# Reading a minibinder's interface with TsaE

The starting design is a 69-residue minibinder against TsaE, a tRNA threonylcarbamoyladenosine biosynthesis protein from Coriobacteriia.

Target: MANGLTYARKTDSTESTKQLAETLAPYLHPGDVVVLSGDLGAGKTQFVQGVAAGLGVSAQVTSPTFNILLEYHDGRIPLYHFDLYRLDDADELENTGYYDVIDADGVSFIEWGEKFPGALPYGYLEVRILVTPEGGRRIIAHALGNRARQLLTVWANDSKARLSKTTANAGGFILPGGAPMTTGSISPIRVEDAGVSAGETASDTDGDAGRTSTDA

Starting design: MNFLSANLSASESPERKAEIMRELYDKAKEGERRGLSNREIAERVAILAEELNDDGEVLLNFEGFEKYR

Predicted structure:
Amino acid sequence: MANGLTYARKTDSTESTKQLAETLAPYLHPGDVVVLSGDLGAGKTQFVQGVAAGLGVSAQVTSPTFNILLEYHDGRIPLYHFDLYRLDDADELENTGYYDVIDADGVSFIEWGEKFPGALPYGYLEVRILVTPEGGRRIIAHALGNRARQLLTVWANDSKARLSKTTANAGGFILPGGAPMTTGSISPIRVEDAGVSAGETASDTDGDAGRTSTDA
Amino acid sequence: MNFLSANLSASESPERKAEIMRELYDKAKEGERRGLSNREIAERVAILAEELNDDGEVLLNFEGFEKYR
Repeated sequence: MANGLTYARKTDSTESTKQLAETLAPYLHPGDVVVLSGDLGAGKTQFVQGVAAGLGVSAQVTSPTFNILLEYHDGRIPLYHFDLYRLDDADELENTGYYDVIDADGVSFIEWGEKFPGALPYGYLEVRILVTPEGGRRIIAHALGNRARQLLTVWANDSKARLSKTTANAGGFILPGGAPMTTGSISPIRVEDAGVSAGETASDTDGDAGRTSTDA
Repeated sequence: MNFLSANLSASESPERKAEIMRELYDKAKEGERRGLSNREIAERVAILAEELNDDGEVLLNFEGFEKYR
């Protein structure tokens, strides 16, 4: 029985969205696929720009809406940036080079990749980007498959540790909760009877998914 | 859905964490009663969790979801 893993947060600007995306880059492996979905103009290309910066890509990353595929080979691993918005038929993917790169030597970022679910690999990370009424963004990531779960787990924990460090350094400790416990681990509160086990036992598991999963 | 777990802020009291988890669970059950897909339920619950959690971010595990469709 498959478990759903979902990460959510807000960013307050395009720049903070890029910064969040940049923290994903160190954990990307050849063959990883990220599907970018969400509102038109919400920042899917800016997300890829953040990842590209984290990979050390020096070229300017631009929207591939008309090119369908743009490739960047000057970072740590090849970055394949797709935009499938203009495609009407999955058969058109063959002419784009999609099947040549999707499981190959780099990472693929696919804007509008959910249009052709039958063409997606067995596992991938879906990142939805939504515009908020305040002009920021809501970032929602869904992991499909074991590799994507591992990737999402380490990414979510890393970004939380970076933000928690900033909060702790600013002296933003609130009296409830005492000393900060920023282990970077997932500390689930199971909801079988919502009033029973919430945080009563400190869960300081260092159980990042990378340590318990050998899947690539 | 069998269980829902979330990495709520360490600064939240146990009582506040329980209150948040109860709201998230109720939201998920509401989605199931409406016949929403697991993907839609996960997204709606995650949005609420992000708004309620003091860190402004959350990682959620939805045990018993068969597929994100």

Every structure here is modelled and every binding outcome predicted from it, with nothing measured.

The binder's second strand pairs with a target strand, the backbones of V58, L60 and F62 hydrogen-bonding to target A8, T6 and G4. Its second helix lies across the target's sheet, where R39 pairs with target E126, E43 with target R128, and E50 and E51 with target R138. Its first strand and helix meet the region around target V191.

Each design mutates the template, the best design so far.

## 1. L4V, M21F, I47D, F62H

Q: Should L4V, M21F, I47D and F62H go into the affinity-maturation round?

A: No; they are predicted to undermine binding severely. In the template, L4 and M21 contact target V191, I47 rests against target R138 and I140, and F62 pairs with target G4. The variant cannot be placed reliably, so its contacts are unknown. Making two hydrophobic interface residues polar may contribute.

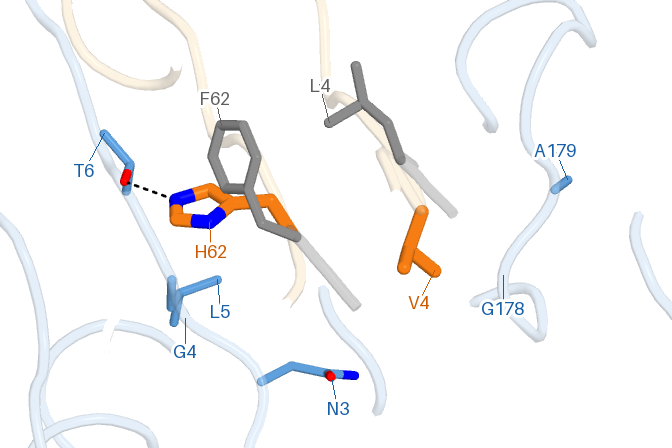
F62H and L4V near target N3, G4, L5 and T6, with old side chains gray, new ones orange and target residues blue. The close-ups each come from a single predicted structure, whose polar contacts are dashed; the discussion ignores those that don't recur across predictions.

## 2. N7R

Q: If you try N7R, what outcome for binding do you anticipate?

A: A predicted decline. On the first strand, N7 makes a backbone hydrogen bond to target K160. Arginine instead bonds to target A156 and N157 and touches target F173. The binder shifts, however, and Y25, L59 and F62 lose packing against target V191, L152 and G4, which may outweigh the new bonds.

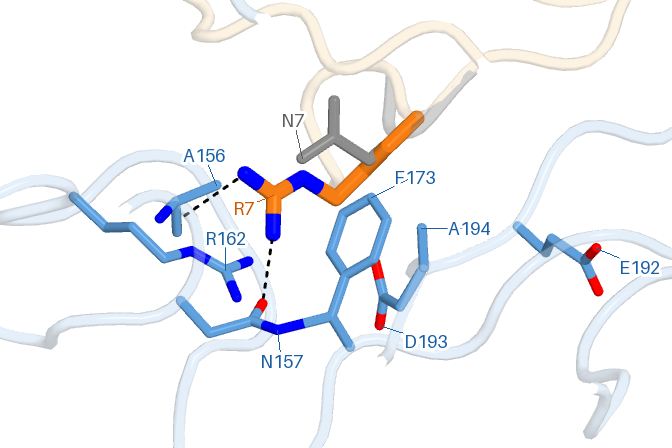
N7R with target A156, N157, R162 and F173.

## 3. K67D

Q: Is predicted binding enhanced by K67D?

A: Yes, enhanced, and this becomes the template. Neither residue holds a lasting target contact from this position in the binder's tail. As the pose adjusts, N61 gains a hydrogen bond to target N3 and R69 settles against target Y122. The charge reversal may therefore help indirectly, by repositioning the tail.

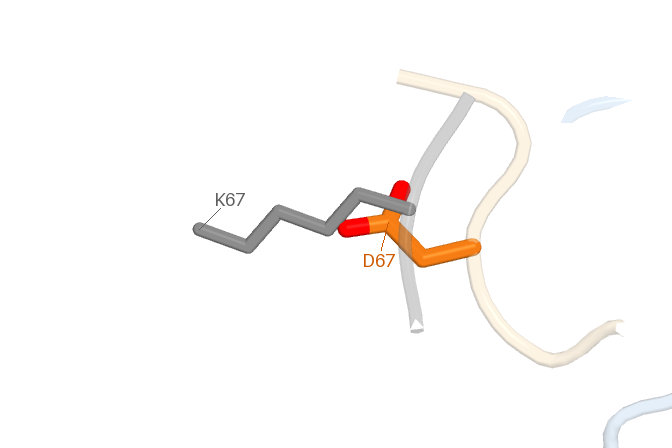
K67D, with no target residue close enough to draw.

## 4. V58K

Q: Should V58K go into the next round?

A: No; modelled binding falls sharply. Both residues keep the second strand's backbone bond to target A8, but the binder shifts and D55 loses its salt bridge to target K160. Branched valine favors strands, and a flexible lysine may support this one less well while bringing positive charge toward target R9 and K10.

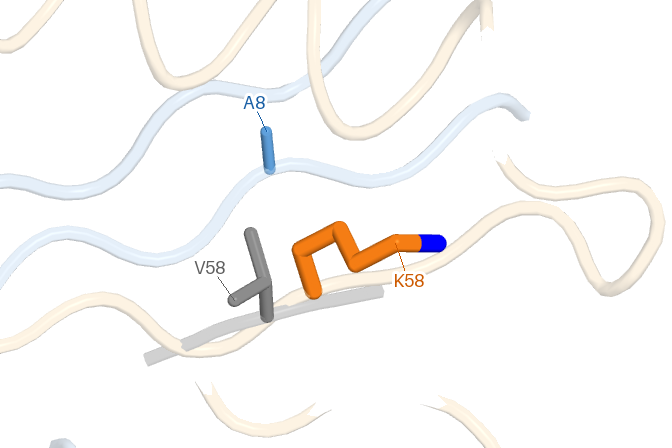
V58K beside target A8.

## 5. S5K, A10E, A49G

Q: What do you anticipate for binding with S5K, A10E and A49G?

A: A predicted improvement, and all three enter the template. They sit in the first strand, a loop and the second helix, and none engages the target consistently before or after. The pose shifts and D55 gains packing against target K160, but the contacts do little to explain the gain.

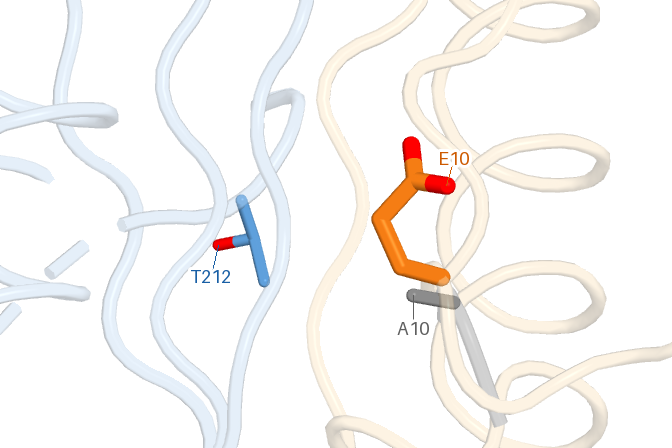
A10E with target T212.

## 6. Y25Q, E51Q, E57D, N61P

Q: Is predicted binding enhanced by Y25Q, E51Q, E57D and N61P?

A: No, greatly diminished. Neutral Q51 gives up the salt bridge to target R138, while shorter D57 switches its bridge from target R9 to K160. P61 trades a hydrogen bond with target N3 for contact with target L5, and position 25 stays disengaged. Y68 also loses its hold on target G4 and L5. Both the missing charge and a proline in the pairing strand are plausible causes.

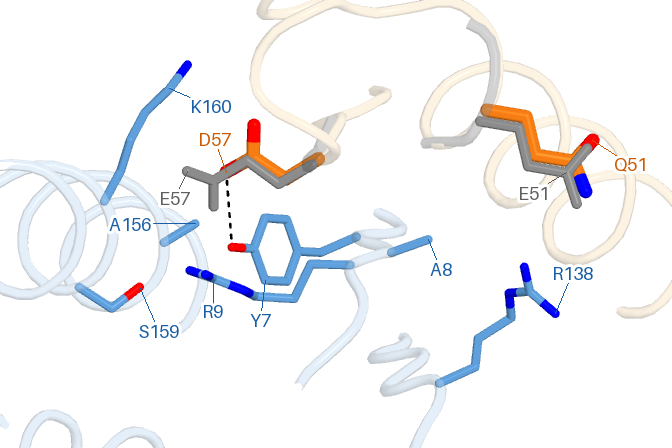
E57D and E51Q with target Y7, R9, R138 and K160.

## 7. N2S, N7R, G56H, F65Y

Q: Should N2S, N7R, G56H and F65Y go forward?

A: Yes; they are predicted to boost binding, and all join the template. Where G56 only grazes the target, H56 lies against target K10 and bonds to its backbone, apparently extending the strand pairing. R7 bonds to target A156 and N157, where N7 has no stable partner. Position 2 stays free, and position 65 still only brushes target A2 and G4.

D67 gains a backbone bond to target A2, although some contacts go, including E57's salt bridge to target R9. Since N7R alone fares worse on the starting design, its value may depend on context, or its companions may supply the gain.

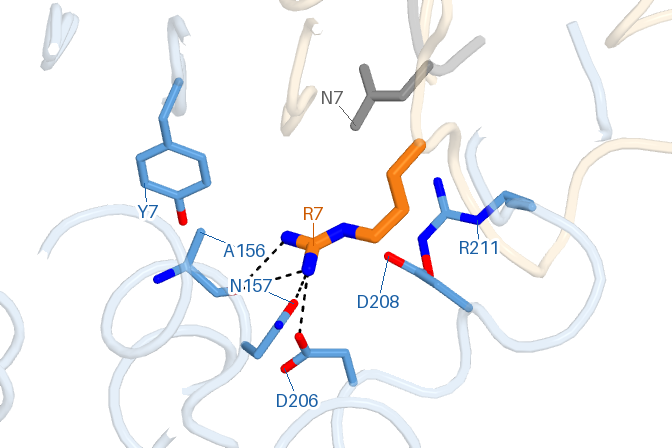
N7R with target Y7, A156 and N157.

## 8. R7N, F62L, D67K

Q: If you try R7N, F62L and D67K, what happens to binding?

A: A large predicted decline. N7 lacks arginine's bonds to target A156 and N157. L62 keeps the backbone bond to target G4 but loses the ring's packing. K67 gives up bonds to target A2 and G145, and neighboring E66 also releases target A2. This fits the earlier preference for D67, without isolating it.

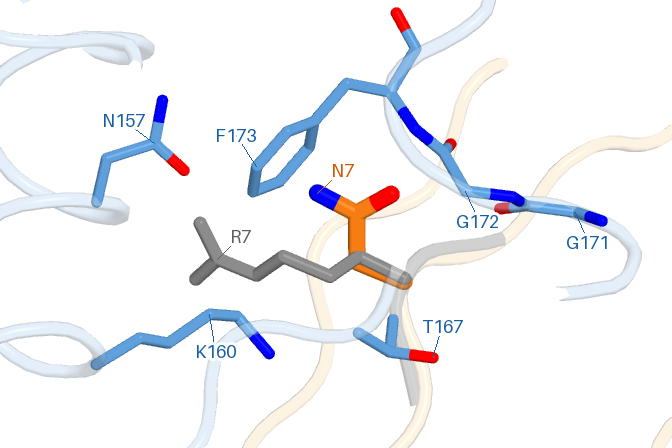
R7N with target N157, K160 and F173.

## 9. L4A, D67S, R69M

Q: Do L4A, D67S and R69M enhance modelled binding?

A: No, it drops steeply. Position 4 has no persistent contact either way. S67 loses aspartate's bonds to target A2 and G145. R69 touches target M1, Y122 and L144 and bonds to that tyrosine's backbone, whereas methionine retains only target L144. A loosened tail is a likely explanation.

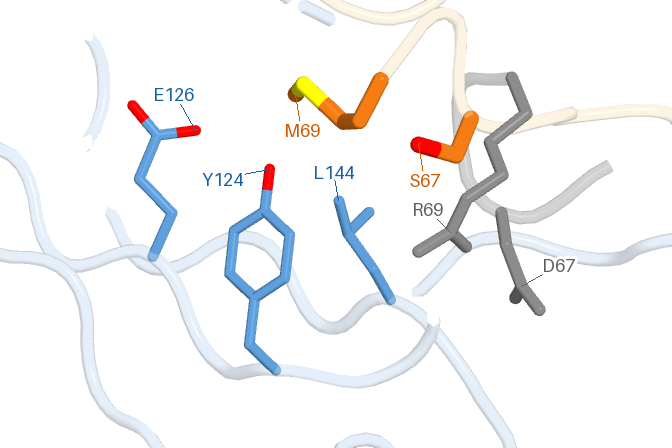
R69M and D67S with target Y124, E126 and L144.

## 10. R39T, H56W, V58M, E63Y

Q: Do R39T, H56W, V58M and E63Y belong in the next round?

A: No; predicted binding is far weaker. In the template, R39 bridges to target E126, H56 and V58 pair with target K10 and A8, and E63 touches target N3. The variant has no trustworthy placement, so contacts cannot tell us whether the lost charge or the added bulk matters more.

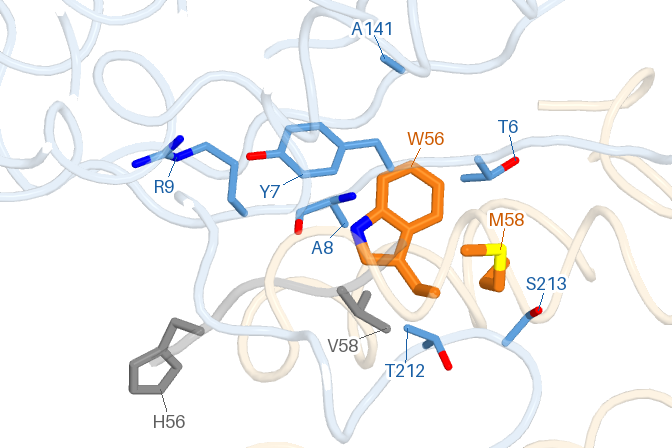
V58M and H56W with target T6, Y7, A8 and R9.

## 11. S9D, E10P, H56G, N61D

Q: What do you anticipate from S9D, E10P, H56G and N61D?

A: A decline in computed binding. Position 9 remains unengaged, and D61 preserves asparagine's contacts with target N3. P10 removes a negative charge near target D208 and touches target N169. G56, however, loses histidine's packing and backbone bond with target K10, which may be the main cost.

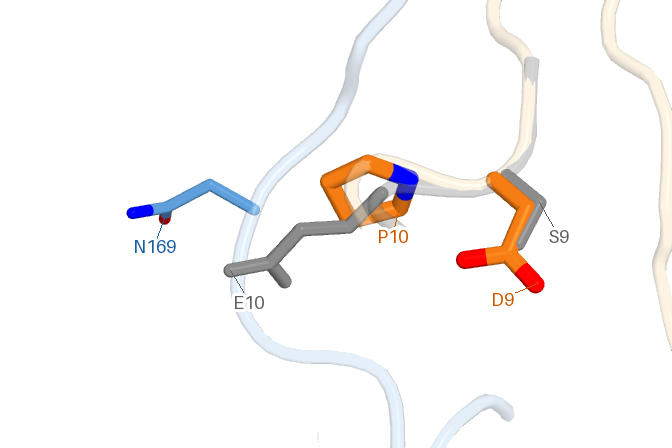
E10P and S9D with target N169.

## 12. R39M

Q: Is predicted binding enhanced by R39M?

A: No, greatly diminished. From the second helix, R39 forms a salt bridge with target E126 despite lying near positive target R128. Methionine rests against both, plus target I140 and H142, but cannot pair charges, and the binder adopts a different pose. This single mutation suggests that the bridge helps position the helix in a way packing cannot replace.

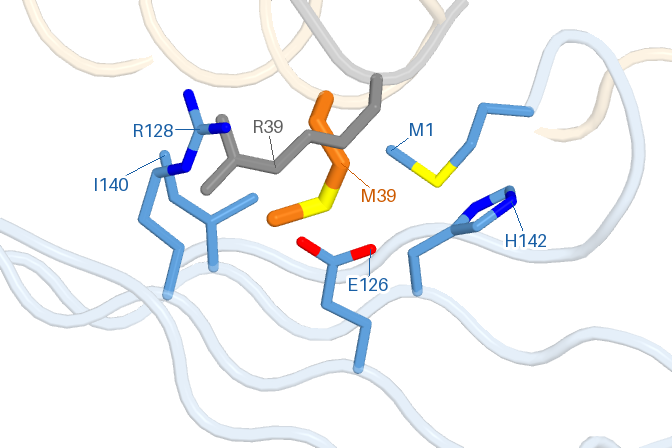
R39M with target E126, R128, I140 and H142.

## 13. E50W, V58N, E63N

Q: Should E50W, V58N and E63N go into affinity maturation?

A: No; they are expected to weaken binding substantially. W50 keeps glutamate's packing and reaches target R138 and I140, but forfeits the salt bridge to that arginine, as does neighboring E51. N58 retains the backbone bond to target A8, and position 63 exchanges packing for a hydrogen bond with target N3. Lost charge pairing and asparagine's weaker strand preference may both contribute.

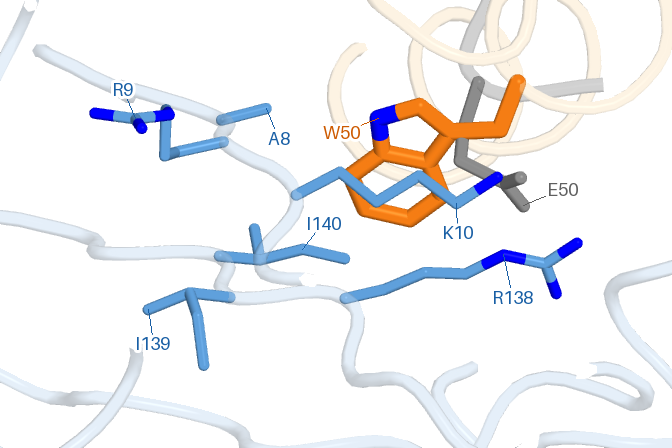
E50W with target A8, R9, K10, R138 and I140.

## 14. S2N, E10A, E57P, Y68F

Q: If you try S2N, E10A, E57P and Y68F, what do you expect?

A: A steep fall in predicted binding, with a different pose. N2 and A10 hold no lasting contacts. P57 still touches target Y7 but loses the hydrogen bond to it and the salt bridges to target R162 and K165. F68, lacking tyrosine's hydroxyl, keeps only its contact with target H142, losing hydrogen bonds to target L5 and T6. Either loss could unseat the binder.

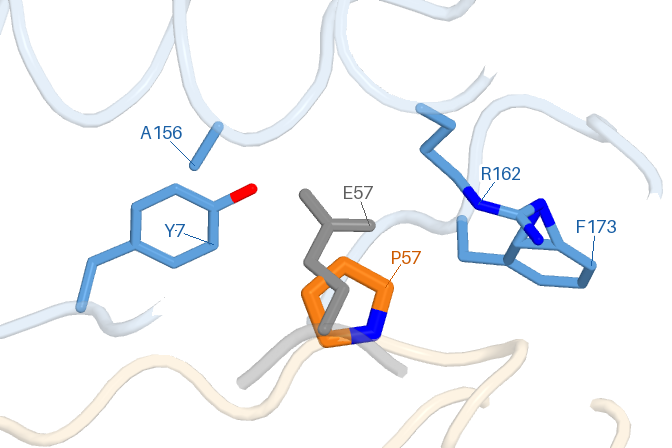
E57P with target Y7, A156, R162 and F173.

## 15. K17R, D55S, E63D, Y65N

Q: Is modelled binding enhanced by K17R, D55S, E63D and Y65N?

A: No, it is much weaker. Position 17 stays off the interface, and D63 still touches target N3. N65 gains a backbone bond to target G4, which tyrosine only skims. S55 loses the loop's salt bridge and backbone bond to target K165, which may help explain why the binder sits differently.

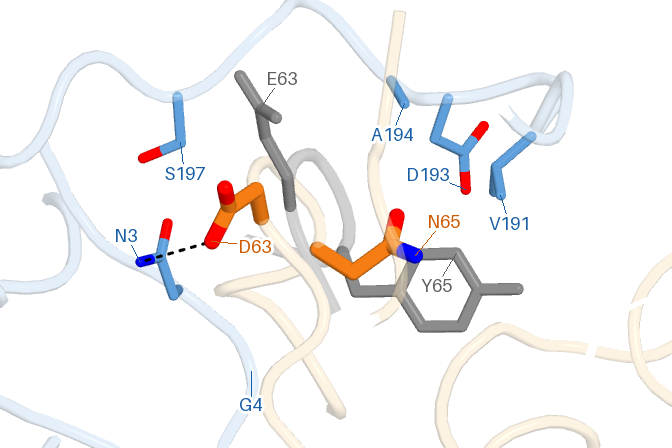
Y65N and E63D with target N3, G4 and V191.

## The best design and what the target wants

Design 7 is the best overall, predicted to bind far better than the start. It carries N2S, S5K, N7R, A10E, A49G, G56H, F65Y and K67D.

Final design: MSFLKARLSESESPERKAEIMRELYDKAKEGERRGLSNREIAERVAILGEELNDDHEVLLNFEGYEDYR

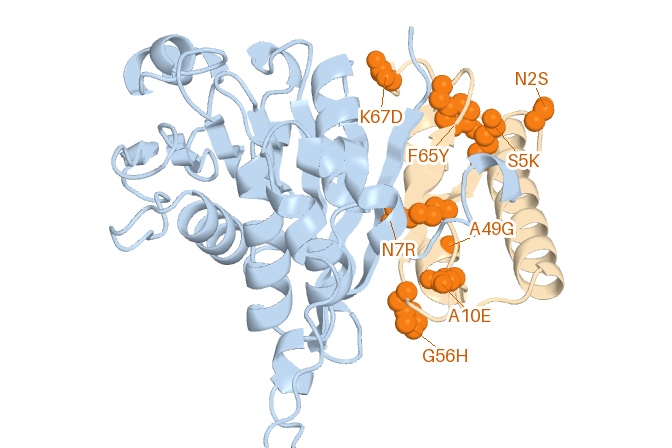
The final complex, with the target pale blue, the binder pale orange and side chains that differ from the start as orange spheres.

The predictions favor continuous backbone pairing from binder H56 through F62, along target K10 to G4. Within it, they favor histidine at 56, glutamate at 57 to reach target R162 and K165, strand-forming valine at 58, and probably phenylalanine at 62.

On the second helix, they favor complementary charges: R39 facing target E126, E43 facing target R128, and E50 and E51 facing target R138, with hydrophobic I47 between them. Acidic D55 adds a bridge to target K165.

In the tail, they favor aspartate at 67, tyrosine at 68 and arginine at 69, whose hydrogen bonds reach target A2, L5, T6, Y122 and G145.

The clearest things to avoid, each isolated by a single mutation, are methionine at 39 and lysine at 58 or 67. Combined mutations also argue against proline in the pairing strand and against neutralizing the interface's acids. A new contact deserves judging by what the rest of the interface gives up for it.